The target is a polyketide cyclase/dehydrase from Wickerhamomyces.

Target sequence: MGRLFVNTEVEINAPPSKVREILLDFKTYNDWNTLIRDPKIEKSSSNSQDPFKLIKGDVLKFFFIPLNGTGYPVVETNTEQEFSWLGVGGHRLIFSGLHFFKFKSIDDGKKTILVHGEDFTGLLVGPFKWFKGGEKEVEKGYTQLSNVIKQRAETSNL

Starting binder sequence: GEEELFRLAEDLFAVVLNEPEGSPEFERRVERIERKYPDPRLFRAFAAYLLRQIESGELDEEERRVAEQTARLIERILSR

In silico complex, binder last:
Amino acid sequence: MGRLFVNTEVEINAPPSKVREILLDFKTYNDWNTLIRDPKIEKSSSNSQDPFKLIKGDVLKFFFIPLNGTGYPVVETNTEQEFSWLGVGGHRLIFSGLHFFKFKSIDDGKKTILVHGEDFTGLLVGPFKWFKGGEKEVEKGYTQLSNVIKQRAETSNL
Amino acid sequence: GEEELFRLAEDLFAVVLNEPEGSPEFERRVERIERKYPDPRLFRAFAAYLLRQIESGELDEEERRVAEQTARLIERILSR
């Protein structure tokens, strides 16, 4: 089975809770998010539109800018330490990705290591890697978003 | 180029997964794919990828069926 693991890190001079708050602030995504536009909670087990209440199995609706398309990722984890979702491209056997953000506390909780990556699987992963610099292009895009999150977190933490 | 190869793979898998083999809609979608991708080198490259996946021994039964069916479809396309 085709597999591609992407893992990037950025140090942020802000607490993990601030970084997570920015990622869950769906209402502002269109102002800053370089990967995702028009986020919505499509289906919630709690019937809530509050992203902080998302749990495993809840369904999101995201427009993914690099793919120029709408997806319906399923929440995998939403904790103080991690926000992640599973996206499926067409069929799970063909293309899926576990997209994750991990908020590692450093400097007694004053700073964060934001781990941002994805575990891609499926029969399309090989063809996906054929894009020029495939893995490196994904890393570049994920690092770009992480740097925007860093800027917002550090600015609003003043 | 590389983007075309990815798009070909998407289009082929969509037909295989969504349409009964040999049905009228299956055949119409295959014909559209043949017109969209006139370069047989794209089909050969994807077939080689599928054969490597099949030979890897890492596919489960359902994945193998999809990969094998897609490889057979490519073989048919290239035989014309």

Every effect reported here rests on how a structure prediction model scores the interface, so structures and outcomes alike are computed rather than measured.

## Mutant 1

The starting binder is the first template, the design that is mutated and used for comparison. Changing its F to M at position 6 and E to D at position 63 gives a mutant that scores far below it. In the template, F6 in helix 1 lies against target L124, P127, F128 and F131, while E63 in helix 4 touches target L93. The mutant cannot be placed reliably. Flexible methionine may be a poor replacement for a flat ring, though the shorter acid could also contribute.

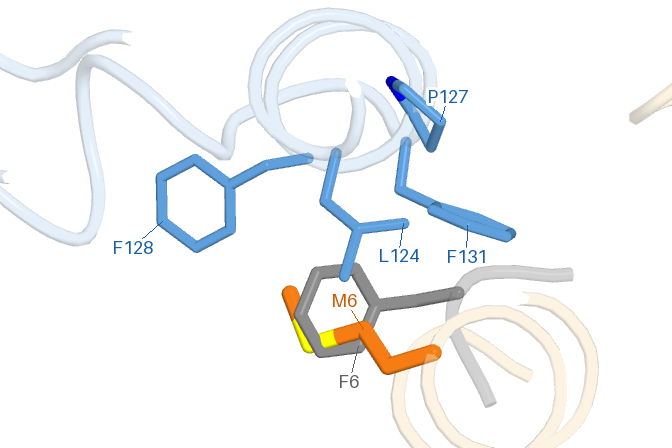
F to M at binder position 6 beside target L124, P127, F128 and F131, with the old side chain gray, the new one orange and target residues blue. These views use one predicted model apiece and draw its polar contacts as dashes; a bond that most other predictions lack is treated as absent in the text.

## Mutant 2

With F to W at position 6 and F to K at position 13, the binder scores far below the template. Binder F13, also in helix 1, normally meets target I94, L123 and L124, a nonpolar patch where a charge would probably be costly. Tryptophan may also be too bulky, but no dependable binding geometry emerges to distinguish these explanations.

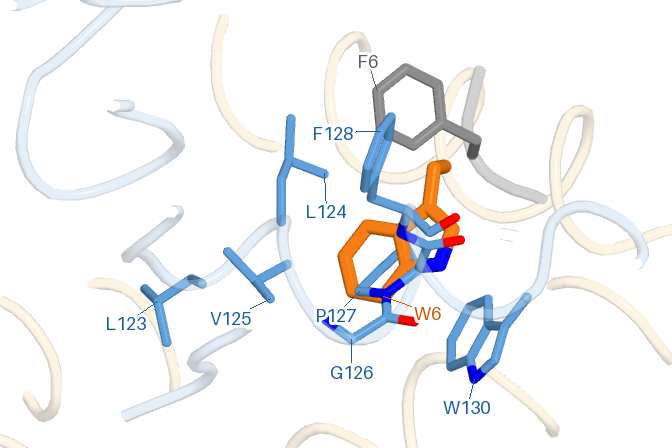
F to W at position 6, laid onto the earlier design's pose, near target L123 to F128 and W130.

## Mutant 3

F to V at position 13 and L to V at position 17 leave the design scoring about level with the template, which is retained. Binder V13 keeps target I94 but loses L123 and L124; binder V17 keeps target H91 but loses I94. Binder A9 now reaches target L124, and Q53 replaces L59 against target M1. Smaller nonpolar side chains seem tolerable here, perhaps because neighbors compensate.

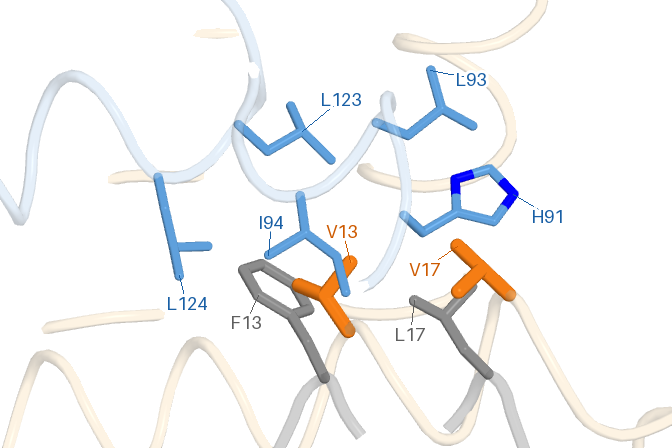
F to V at position 13 and L to V at position 17, with target H91, L93, I94, L123 and L124.

## Mutant 4

This mutant, F to I at position 13 and Q to L at position 53, scores much like the template and is not carried forward. Binder I13 preserves the contacts with target I94, L123 and L124, suggesting that a ring is unnecessary. In helix 3, position 53 trades a hydrogen bond to the backbone of target G2 for contact with target M1.

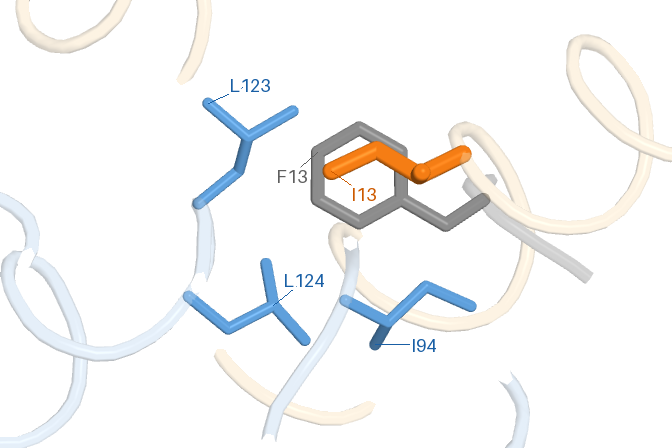
F to I at position 13, with target I94, L123 and L124.

## Mutant 5

Substituting E to L at position 10 and Y to I at position 49 leaves the score essentially unchanged, and the template stays. Binder L10 adds target I94 to its existing partner, L124. Binder I49, in helix 3, still meets target P127 and W130 but lacks tyrosine's hydrogen bonds to the backbone of target L123 and G126. Binder Q53 now bonds to that L123 backbone, possibly offsetting the loss, while contacts around target W130 and F131 rearrange.

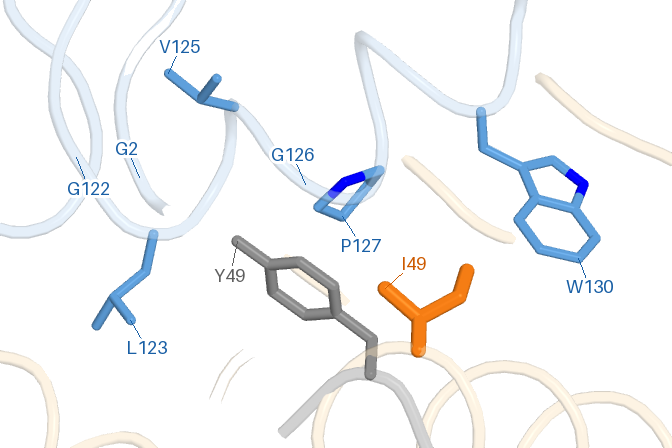
Y to I at position 49, near target L123, G126, P127 and W130.

## Mutant 6

F to Q at position 13, combined with S to Y at position 56, scores far below the template. The complex is too uncertain to assign contacts. As with lysine, a polar group at position 13 plausibly suits target I94, L123 and L124 poorly. However, binder S56 only grazed target M1, and a much larger residue there may also interfere.

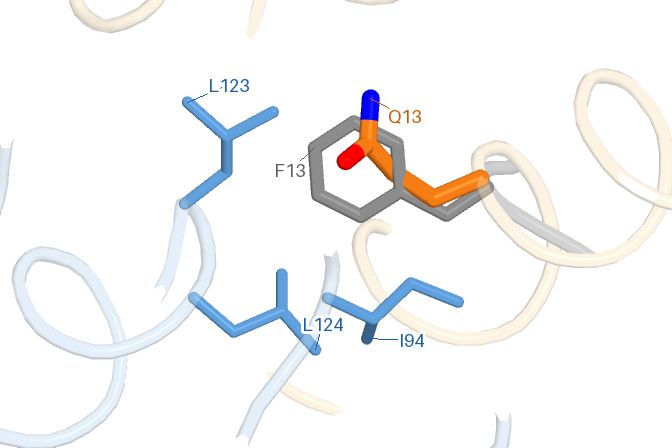
F to Q at position 13, with target I94, L123 and L124.

## Mutant 7

The pairing of E to I at position 2 and A to Q at position 9 scores below the template. Binder E2 lay against target W130 and F131 and hydrogen-bonded to the backbone of target K132, which an isoleucine side chain cannot do. Binder A9 sat against target P127, where glutamine may lack room. Neither idea can be checked, because the mutant's placement is uncertain.

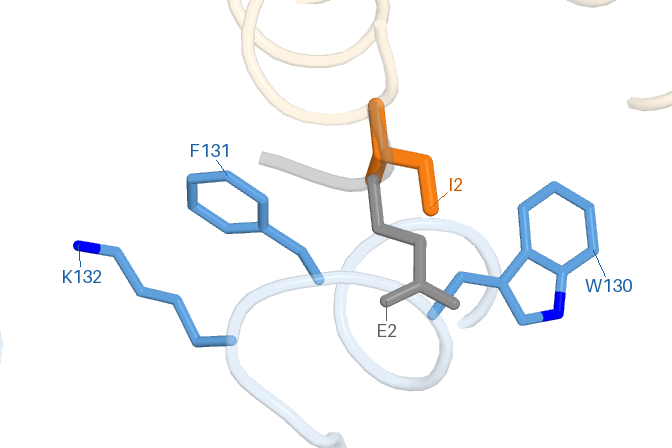
E to I at position 2, with target W130, F131 and K132.

## Mutant 8

After E to R at position 3 and E to I at position 62, the design scores below the template. Binder E3 touched target F131, and binder E62, in helix 4, formed a salt bridge with target R92 while contacting L93. Isoleucine cannot supply that charge pairing, a possible cause, although the model offers no trustworthy arrangement for this mutant.

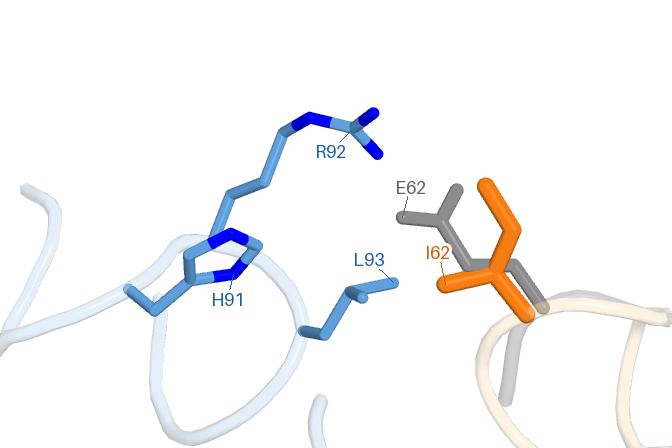
E to I at position 62, with target H91, R92 and L93.

## Mutant 9

With E to N at position 2 and E to H at position 63, the mutant scores far above the template and replaces it. Binder N2 hydrogen-bonds to the backbone of target W130 instead of K132, staying against W130 but leaving F131. Binder H63 keeps target L93, bonds to its backbone and also reaches target M1, while binder A67 gains target L123. Neutral hydrogen-bond donors may suit these largely nonpolar surroundings better than acids, but the substitutions' shares cannot be separated.

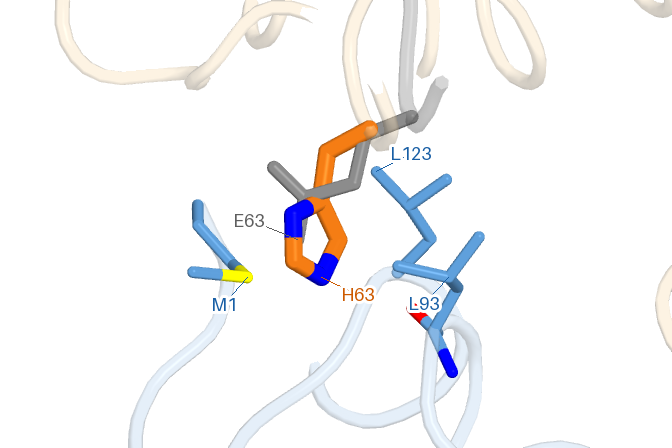
E to H at position 63, with target M1, L93 and L123.

## Mutant 10

E to D at position 3 and E to Q at position 62 produce a design that scores far below the new template. Binder D3 still touches target F131. Binder Q62 keeps target L93, but a hydrogen bond replaces the salt bridge to target R92. The lost charge may matter, although so small a change in contacts hardly explains the size of the drop.

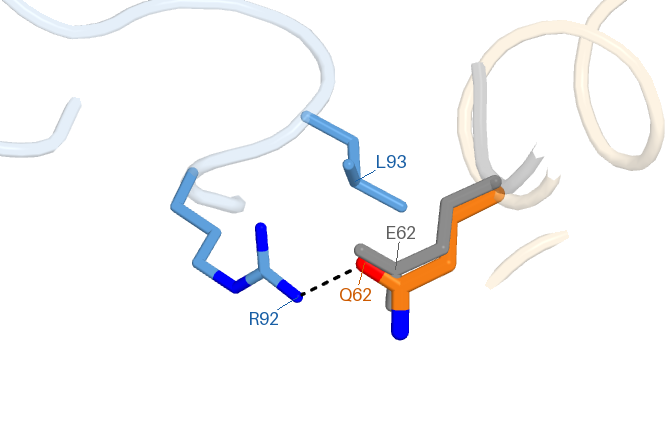
E to Q at position 62, with target R92 and L93.

## Mutant 11

The mutant carrying E to A at position 10 and L to M at position 17 scores above the template and takes its place. Binder A10 still meets target L124, and binder M17 still meets target H91 and I94. Binder Y49 loses its nonpolar contact with target L123, and binder H63 its hydrogen bond to target L93. The contacts therefore do not explain the gain; alanine's helix preference or methionine's adaptable shape may contribute.

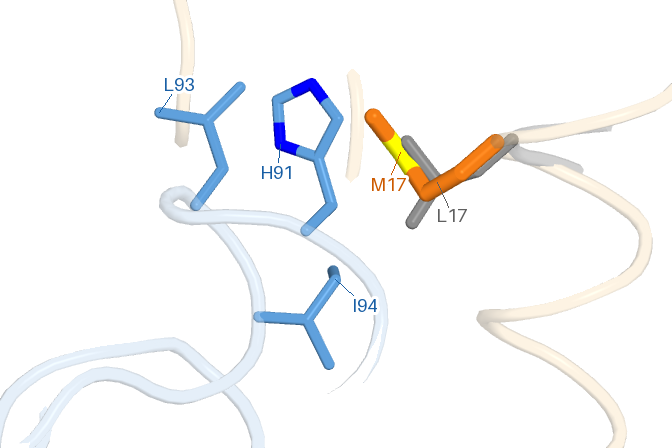
L to M at position 17, with target H91, L93 and I94.

## Mutant 12

Introducing A to Y at position 9 and M to F at position 17 leaves the binder scoring far below the template. Both rings reach further, Y9 adding target L124 and F17 adding target L93. Meanwhile binder A10 loses target L124, and binder Y49 regains nonpolar contact with target L123 but loses its hydrogen bond to target G126. The added bulk may disturb the neighboring fit.

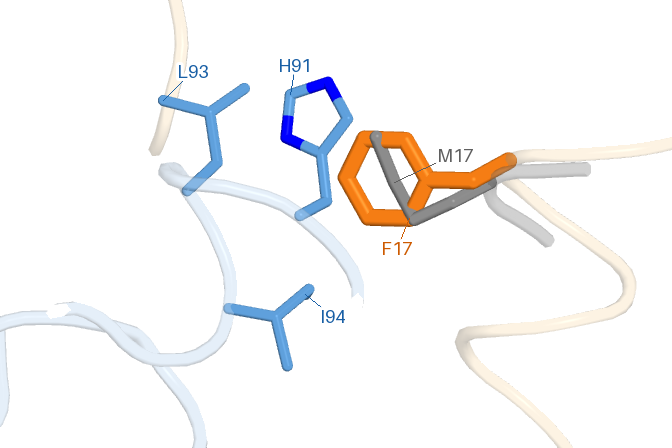
M to F at position 17, with target H91, L93 and I94.

## Mutant 13

L to A at position 8 with R to K at position 52 scores above the template and becomes the next one. Position 8 has no persistent target contact before or after, and binder K52 gives up arginine's marginal contact with target W130. Elsewhere, binder F6 gains target L67 and binder H63 gains target L123. The benefit is probably indirect, perhaps a small change in how the helices sit.

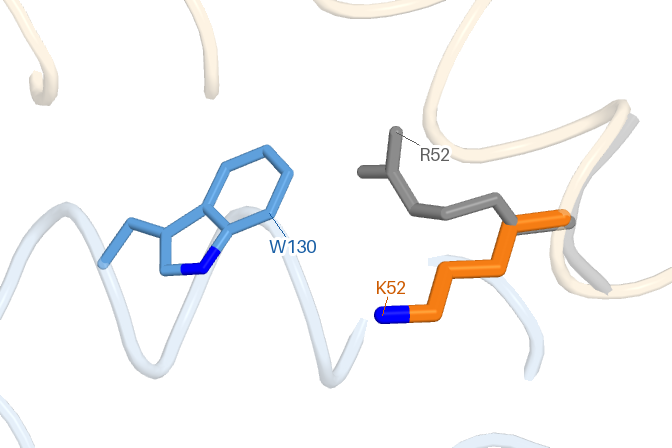
R to K at position 52, with target W130.

## Mutant 14

Changing F to N at position 6 and A to D at position 9 yields a mutant that scores far below the template. No reliable complex is predicted. Binder F6 had contacted target L67, L124, P127, F128 and F131, with binder A9 also against P127. These surfaces probably offer polar side chains little in return for shedding water.

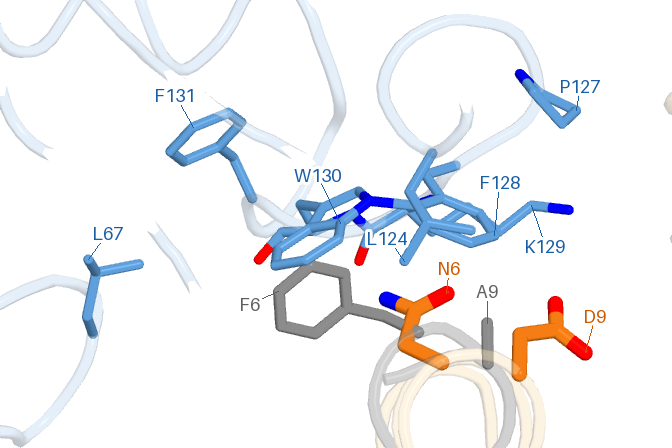
F to N at position 6 and A to D at position 9, near target L67, L124 and P127 to F131.

## Mutant 15

The combination of N to E at position 2 and F to E at position 6 scores far below the template. Its position on the target is unresolved. Glutamate cannot donate a hydrogen bond to the backbone of target W130 as binder N2 could, and at position 6 it would bring charge into the nonpolar cluster around target F128. Both changes may hurt.

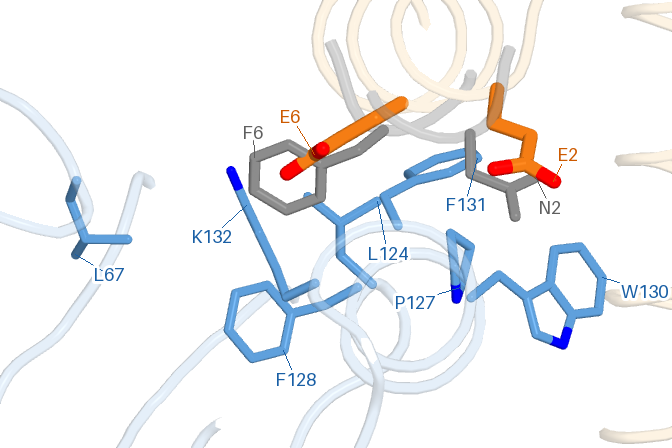
F to E at position 6 and N to E at position 2, near target L124, P127, F128 and W130 to K132.

## Mutant 16

With F to W at position 6 and R to M at position 7, the design scores far below the template. Binder W6 retains target L124, P127, F128 and F131 but loses L67, and binder A9 leaves target P127. Position 7, which only brushed target F131, now has no lasting contact. The larger ring may hold helix 1 away from the surface, though its effect is not isolated.

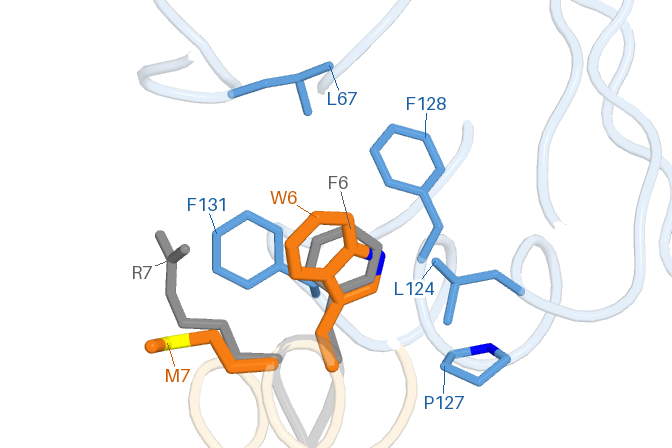
F to W at position 6 and R to M at position 7, with target L67, L124, P127, F128 and F131.

## Mutant 17

N to Y at position 2 together with E to D at position 62 scores below the template. Binder Y2 touches target W130 without the backbone hydrogen bond. Binder D62 preserves both the salt bridge to target R92 and the contact with L93, but binder H63 loses target L123. The missing bond or the acid's shorter reach could be responsible.

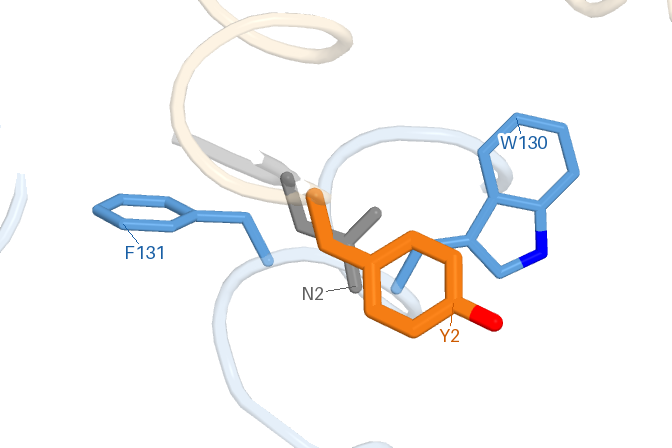
N to Y at position 2, with target W130 and F131.

## Mutant 18

The mutant with N to E at position 2 and A to Q at position 9 scores far below the template. Binder E2 loses the hydrogen bond to target W130 and only skims W130 and F131. Binder Q9 still meets target P127, but binder L5, F6 and F46 lose target W130, L67 and P127, respectively. This suggests that helix 1 sits less closely, possibly because glutamine crowds the proline.

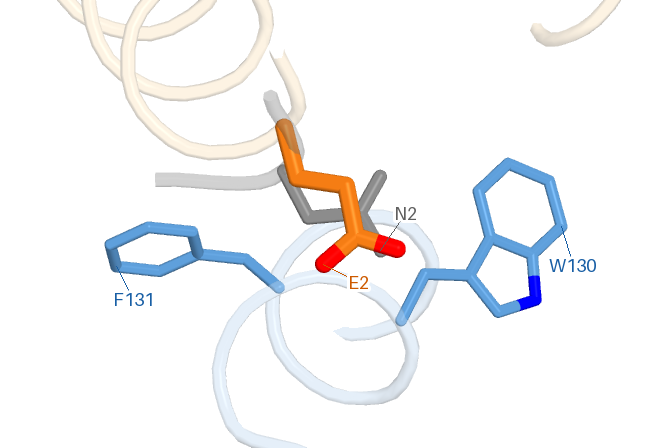
N to E at position 2, with target W130 and F131.

## Final design and target preferences

The best design is mutant 13, which has a confidently predicted interface and scores far above the starting binder. It carries E to N at position 2, L to A at 8, E to A at 10, L to M at 17, R to K at 52 and E to H at 63.

Final binder sequence: GNEELFRAAADLFAVVMNEPEGSPEFERRVERIERKYPDPRLFRAFAAYLLKQIESGELDEEHRRVAEQTARLIERILSR

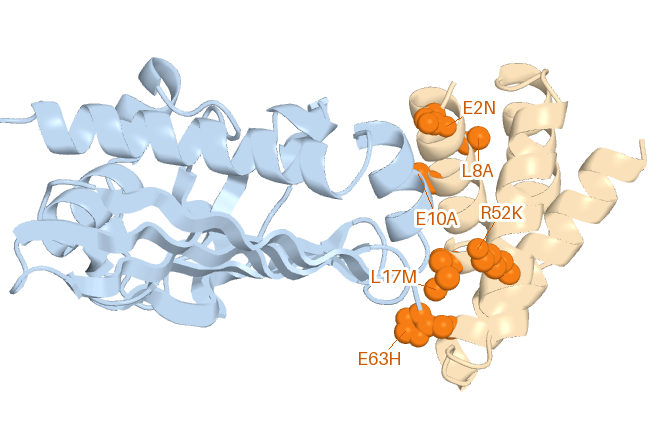
The final complex, with the target pale blue, the binder pale orange and side chains that differ from the start as orange spheres.

Because substitutions came in pairs, single-position preferences remain inferences. The predictions favor a closely fitted, mostly nonpolar face on binder helix 1. Its center is phenylalanine at position 6, against target L67, L124, P127, F128 and F131, with alanine at position 9 against target P127. Position 13 appears to need a nonpolar residue facing target I94, with phenylalanine, isoleucine and valine all tolerated. Alanine at 10 and methionine at 17 complete the face along target L124, I94 and H91.

Around this face, the predictions favor asparagine at binder position 2 bonding to the backbone of target W130, glutamate at 62 pairing with target R92, and histidine at 63 against target M1, L93 and L123. Binder Y49 bonds to the backbone of target L123 and G126, although a mutant with isoleucine there holds level. The predictions argue against replacing binder F6 or E62, enlarging position 9, putting polar side chains at 13 or returning an acid to position 2.